User: How does a nanobody grip a surface where histidines and arginines sit beside greasy side chains and exposed loop backbone? My target is a bacterial DinB family protein.

Target: MGISASTRTRLATQLDALAVILDGGNAGLAEIRPADGGWSAKENVAHLARHAHVFLERLERLLREERPNLGTYHPEQDPEWPSWRSLSLDEALRRLRSARARLIARVDTLSDEQARRVGIHPVLGEMNVGRWLEFFLLHEAHHLYFTMRRLGQARQSPR

Starting nanobody: QVQLQESGGGLVQPGGSLRLSCAASGSISNLVVRGWYRQAPGKQREQVATIFVFGSPNYADSVKGRFTISRDNAKNTVYLQMNSLKPEDTAVYYCNALSFGEGADELPSWGQGTQVTVSS

Here is the predicted structure of the unmutated complex.
Amino acid sequence: MGISASTRTRLATQLDALAVILDGGNAGLAEIRPADGGWSAKENVAHLARHAHVFLERLERLLREERPNLGTYHPEQDPEWPSWRSLSLDEALRRLRSARARLIARVDTLSDEQARRVGIHPVLGEMNVGRWLEFFLLHEAHHLYFTMRRLGQARQSPR
Amino acid sequence: QVQLQESGGGLVQPGGSLRLSCAASGSISNLVVRGWYRQAPGKQREQVATIFVFGSPNYADSVKGRFTISRDNAKNTVYLQMNSLKPEDTAVYYCNALSFGEGADELPSWGQGTQVTVSS
Repeated sequence: MGISASTRTRLATQLDALAVILDGGNAGLAEIRPADGGWSAKENVAHLARHAHVFLERLERLLREERPNLGTYHPEQDPEWPSWRSLSLDEALRRLRSARARLIARVDTLSDEQARRVGIHPVLGEMNVGRWLEFFLLHEAHHLYFTMRRLGQARQSPR
Repeated sequence: QVQLQESGGGLVQPGGSLRLSCAASGSISNLVVRGWYRQAPGKQREQVATIFVFGSPNYADSVKGRFTISRDNAKNTVYLQMNSLKPEDTAVYYCNALSFGEGADELPSWGQGTQVTVSS
């Protein structure tokens, strides 16, 4: 059971939404944190960049280890998160795009046997590589929505 | 955050049926996955069924064809319909959920569990 065409298409195109989301020279607005203590739009992009690197490591463990327990990922417990959180928008975008290119290249070389390998998420249970990619894409889509939402809040007199 | 409450457990004879319910309350708008796990005495907790917010269910091989997970989004409730029950299905059944949030990303929630006993 290889990686589906739908999954591959979304890997190749889902980040195109950022061009639309970030349109209009909004770099200054991207740094604005909401009054409720959530993240700025830039921090959501930085999180996506960091999460993509975490996922690349999860993928390498899926391919190397037998049924690894890949744990959960919590940004506030990640010792690397503070350095990623402080990136400029441009640097966060550059790292995100670089990690995406690496992920696409790795997925393009997967054999059907490799795609059947499984890893354990403590909540989602046992998932093969294809389902791990779907989880990754769902998580990314969620934070793309947060990015858009935080820019909208910043335009409406942000706190 | 998210609170989960199971109900519907009990004692049933082999071949019988039960329907478990798991109601979610609290910060439920970010829930992306719901599921059922079980733990028999002396054994590790094992996955029974999961459902993404918009995907097909996934089942453990030992329950395929006998158990069905479903959801009622209006009530924020998932169900586990358990048919053709066997003594080896005896366990505490836990529902769980996963949410996405900025600082609370991949945050799990678990219910307290409900006992299912299949015995003659």

Advisor: It has to cover the nonpolar patches while giving polar groups partners to replace the water they lose. All structures and binding outcomes here are computed, with no experiment behind them. Numbering runs sequentially along each chain, without an antibody scheme. Each variant is built on and compared with the reference, the best design so far.

User: Binder L98, in CDR3, rests against target H121, V123, L124 and F135. In what direction, if any, would L98F move binding?

Advisor: Downward, by prediction. The ring meets the same four residues, so the likely problem is shape: a larger, flat side chain suits this patch less well than leucine.

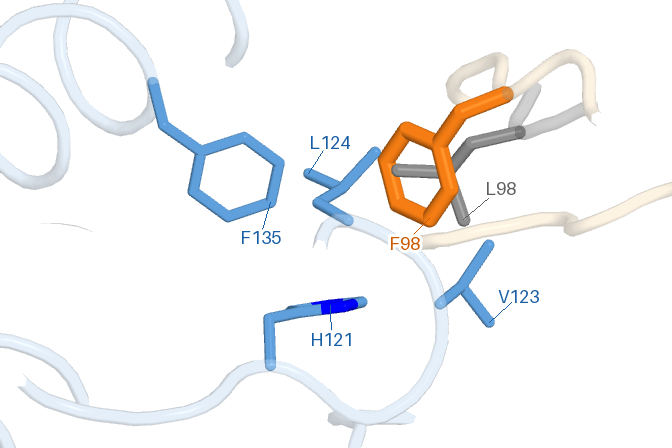
L98F, with the old side chain gray, the new one orange, and target H121, V123, L124 and F135 blue. Only one of the repeated predictions is pictured each time, with dashes for its possible hydrogen bonds; the discussion ignores those that don't recur across predictions.

User: In CDR3, F100 touches target F135, L138, H139 and H142, E102 pairs with target R150, and D105 hydrogen-bonds to target H47, H139 and H143. What would you expect F100N/E102F/D105K to do to binding strength?

Advisor: Probably weaken it greatly; no reliable bound structure is predicted. Removing two acids and adding lysine plausibly conflicts with this basic surface, though the three effects cannot be separated.

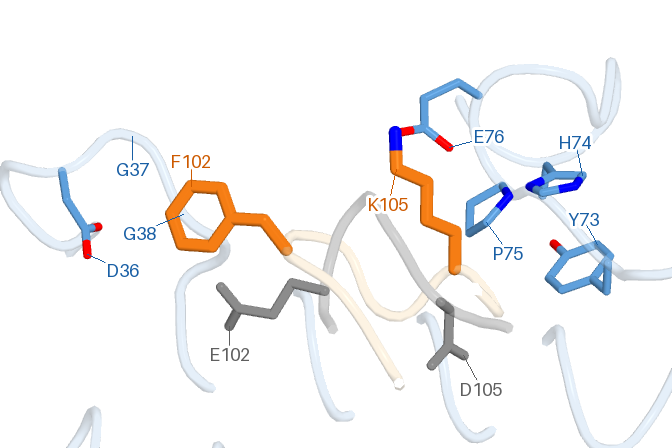
E102F and D105K with target G38, Y73, H74, P75 and E76.

User: Binder A97, early in CDR3, only grazes target V123. What's the binding verdict on A97R?

Advisor: Unfavorable: weaker predicted binding. Arginine finds no lasting partner on the target, and the contacts do not explain the loss.

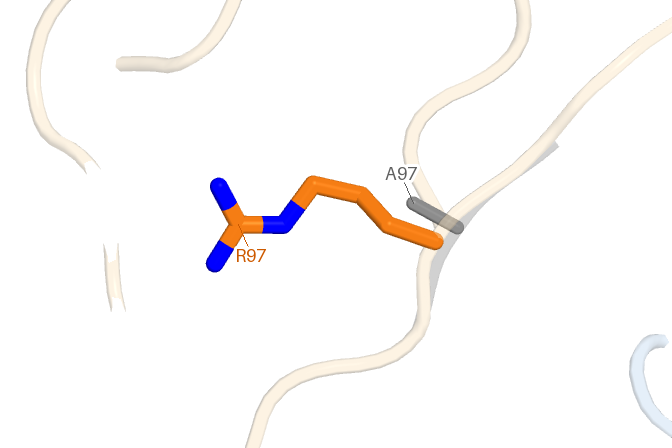
A97R, with no target residue near enough to draw.

User: CDR3's E106 forms a salt bridge with target R58 and hydrogen-bonds to target H121 and the Y73 backbone. Would the E106F variant outcompete the reference?

Advisor: No, it is predicted to lose badly, without a dependable binding geometry. Phenylalanine can supply neither the charge nor the hydrogen bonds, which suggests that this glutamate is an anchor.

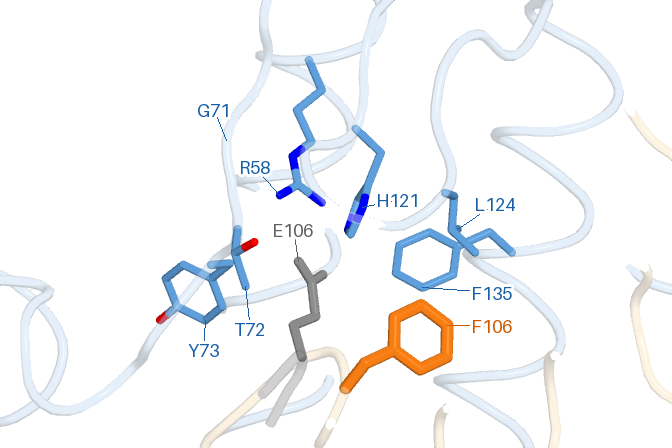
E106F with target R58, Y73, H121 and F135.

User: CDR2's F52 brushes target R131. Binder E102 contacts target W39, N44, F146 and R150, while binder G103 skims target W39, P75 and E76. True or false: F52Y/E102D/G103L strengthens binding.

Advisor: False; predicted binding is essentially unchanged, so the reference stays. Y52 meets target L124 and L138, and L103 meets target G38. The shorter D102 keeps target R150 but loses N44 and F146. Gains and losses may cancel.

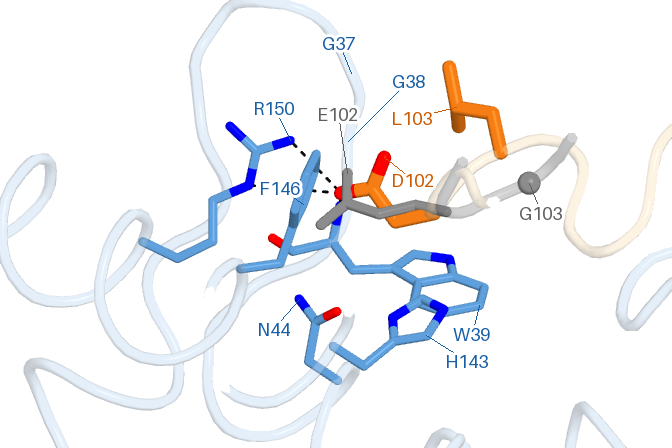
E102D and G103L with target G38, W39, N44 and R150.

User: Binder D105 hydrogen-bonds to the target's histidine cluster, H47, H139 and H143. Which way, if any, would D105N move binding?

Advisor: Downward, in the model. Asparagine still bonds to those histidines, so the missing negative charge probably matters. Binder E102 also loses its hydrogen bonds to target W39 and N44.

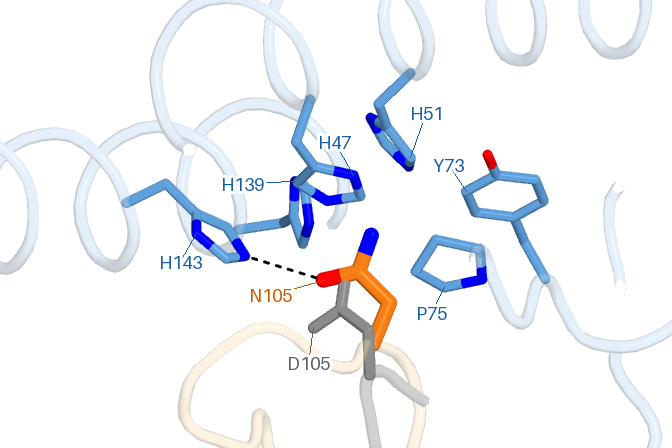
D105N with target H47, H139 and H143.

User: Binder F100 lies along a target helix, against F135, L138, H139 and H142. What would you expect F100V to do to binding, if anything?

Advisor: Probably strengthen it, with a large predicted gain, and this becomes the reference. Valine sits against target H139, H142 and H143. In CDR2, V53 now reaches target L138, while T50 and S56 hydrogen-bond to target R131. A compact nonpolar side chain may let the nanobody settle closer.

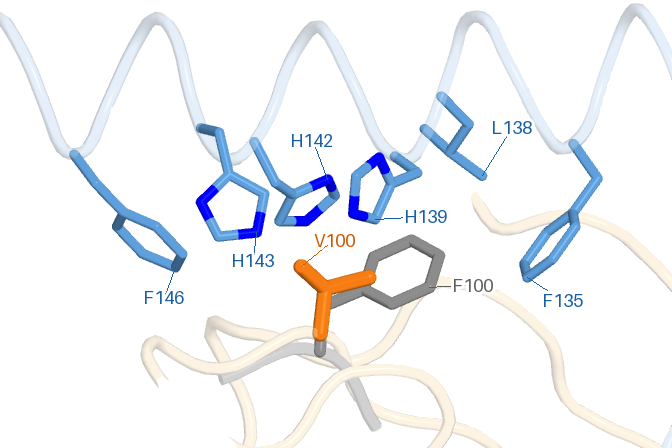
F100V with target F135, L138, H139, H142 and H143.

User: In CDR2, F54 leans on target L138 and P57 grazes target R131. Binder G103 shares a backbone hydrogen bond with target E76. What's the verdict on F54Y/P57L/G103R?

Advisor: Unfavorable: computed binding is weaker. Y54 and L57 keep similar contacts, and R103 gains a salt bridge to target E76, but binder S56 loses its backbone bond to target R131. A new salt bridge guarantees no net gain, and no single substitution can be blamed.

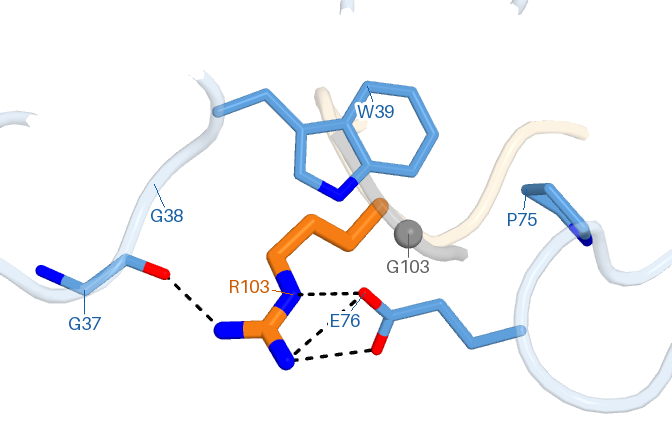
G103R with target G37, W39 and E76.

User: Besides bonding to the histidines, binder D105 touches target H74 and P75. Would the D105Q variant outcompete the reference?

Advisor: No, it is expected to lose by a wide margin, and no trustworthy complex emerges. Glutamine is neutral like asparagine but longer, so it plausibly adds a poor fit to the lost charge.

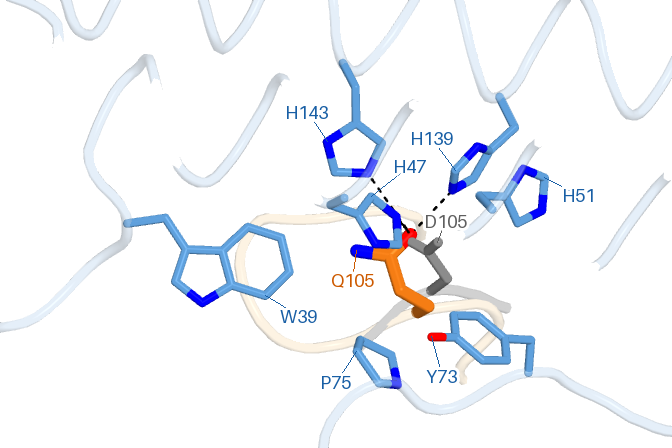
D105Q with target H47, P75, H139 and H143.

User: CDR1's L31 lightly contacts target H142, binder F54 rests on target L138, and binder E102 bonds to target W39, N44 and R150. True or false: L31F/F54R/E102D strengthens binding.

Advisor: False; predicted binding gets weaker. F31 remains peripheral, R54 leaves target L138, and D102 loses target N44. Binder T50 and S56 also lose hydrogen bonds to target R131. Replacing a hydrophobic contact with a charge may contribute, but that change is not isolated.

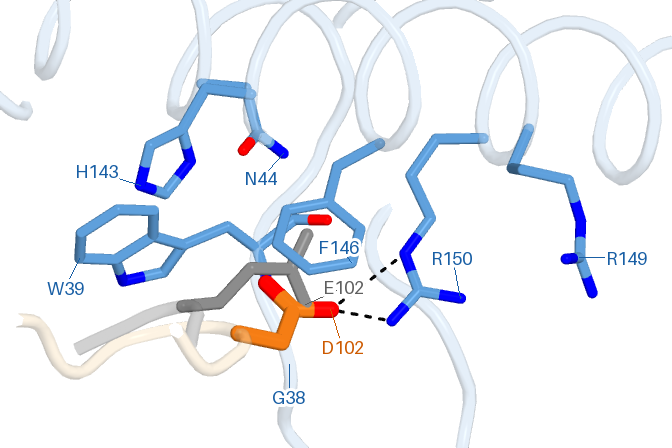
E102D with target G38, W39, N44 and R150.

User: CDR3's S99 has no persistent contact with the target. In what direction would S99V move binding, if at all?

Advisor: Downward, according to the prediction. Valine also stays out of contact, while binder L98 loses target H121 and binder E102 loses its bond to the target W39 backbone. Serine may help shape the loop.

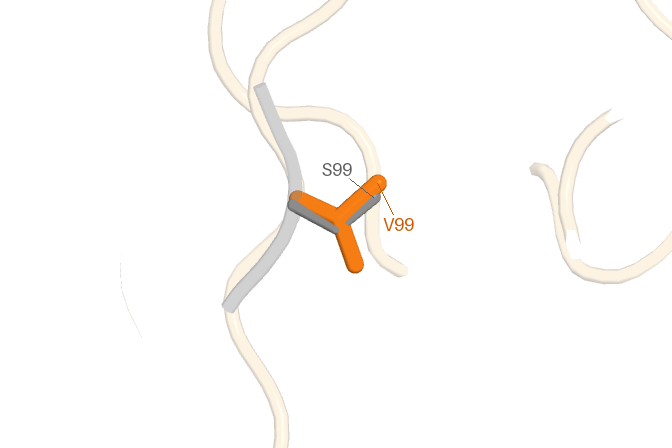
S99V, with no target residue within drawing range.

User: Binder N96, at the base of CDR3, hydrogen-bonds to the backbone of target V123. What would you expect from N96Q?

Advisor: Probably weaker binding, as modelled. The bond disappears, leaving only a glancing contact. The extra methylene likely carries the amide out of position.

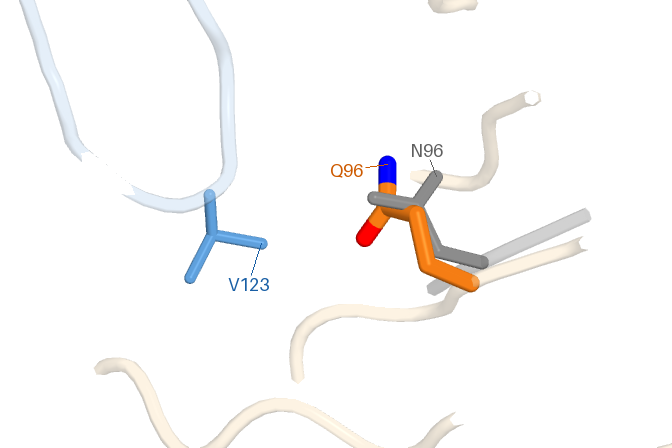
N96Q with target V123.

User: Binder S56 bonds to target R131, binder G103 to target E76, and binder D105 to the histidine cluster. What's the binding verdict on S56R/G103S/D105I?

Advisor: Unfavorable: much weaker predicted binding, with no credible bound arrangement. Losing the aspartate could be enough, given the single substitutions there, though the other changes may contribute.

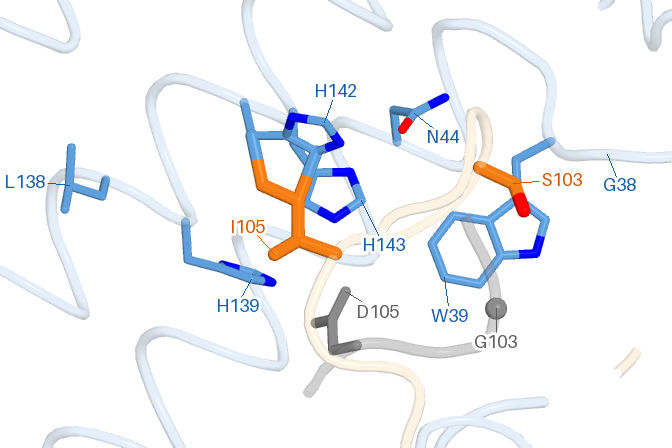
D105I and G103S with target W39, N44, H139 and H143.

User: Binder G103 meets target E76 backbone to backbone. Would the G103P variant outcompete the reference?

Advisor: Yes, the prediction is that it would, making it the new reference. Proline trades that hydrogen bond for packing against target W39 and E76. Binder A104 gains a bond to target H74 and binder E106 one to target H51, although E102 loses some packing. Proline may stiffen the loop in a useful shape. Leucine, arginine and serine lack that constraint, but appear only alongside other substitutions.

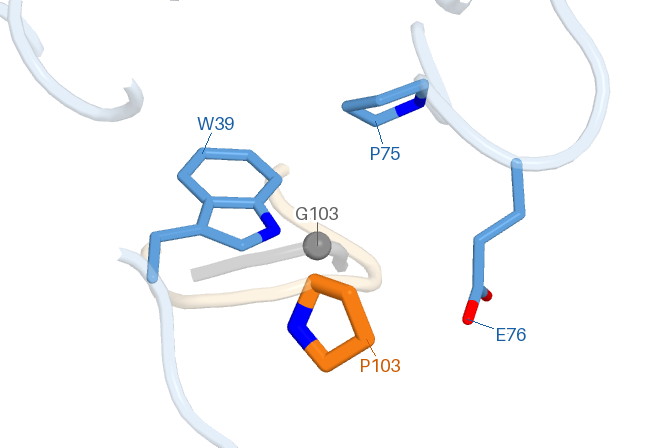
G103P with target W39, P75 and E76.

User: In CDR1, V33 touches target L124 and R34 has no stable target partner. CDR2's V53 touches target L138. True or false: V33A/R34M/V53I strengthens binding.

Advisor: True, predicted binding improves, and all three are kept. A33 eases away from target L124, M34 makes no regular contact, and I53 stays on target L138. Binder T50 switches its hydrogen bond from target R131 to the L124 backbone, and the binder L31 backbone bonds to target H142. The surfaces may fit more snugly, but the credit belongs to the group.

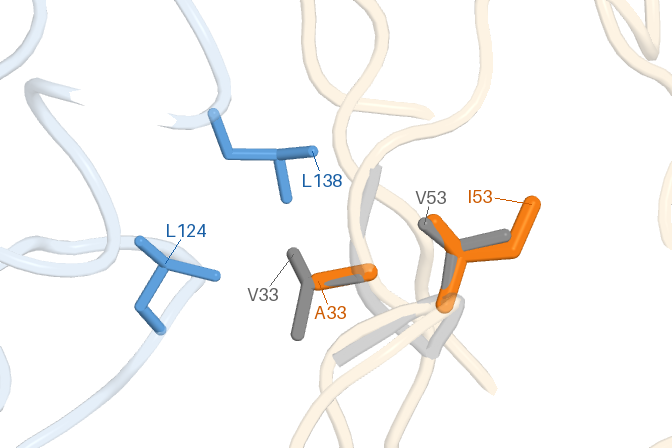
V53I and V33A with target L124 and L138.

User: Which design is best overall, and what does this target want?

Advisor: The best carries V33A/R34M/V53I/F100V/G103P and is predicted to bind far better than the start.

Its sequence: QVQLQESGGGLVQPGGSLRLSCAASGSISNLVAMGWYRQAPGKQREQVATIFIFGSPNYADSVKGRFTISRDNAKNTVYLQMNSLKPEDTAVYYCNALSVGEPADELPSWGQGTQVTVSS

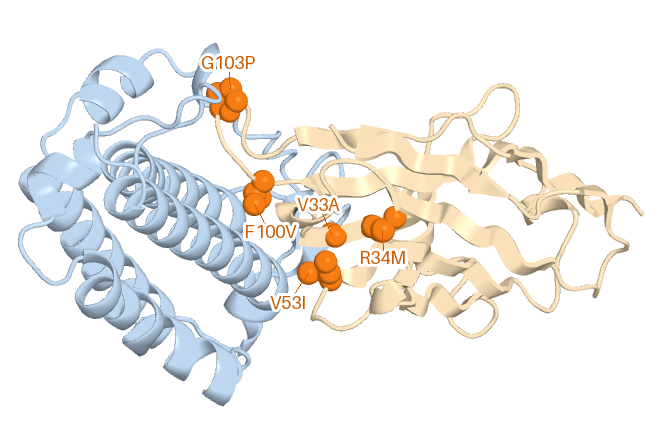
The final complex, with the target pale blue, the binder pale orange and side chains that differ from the start as orange spheres.

The predictions favor two acidic anchors in CDR3: D105 for target H47, H139 and H143, and E106 for target R58, Y73 and H121. Binder E102 adds a salt bridge to target R150, though no variant isolates its value. Around these, they favor a compact valine at binder position 100 and proline at 103.

The target's V123 and L124 loop suits binder L98 for packing and N96, Y37 and Q47 for hydrogen bonds to its backbone. Target L138 is covered by the nonpolar binder residues V32, F52, I53 and F54, with I53 favored together with A33 and M34.

In the binder, the predictions argue against removing either anchor's charge, enlarging N96 or L98, and treating A97 or S99 as free to change because they make so little contact.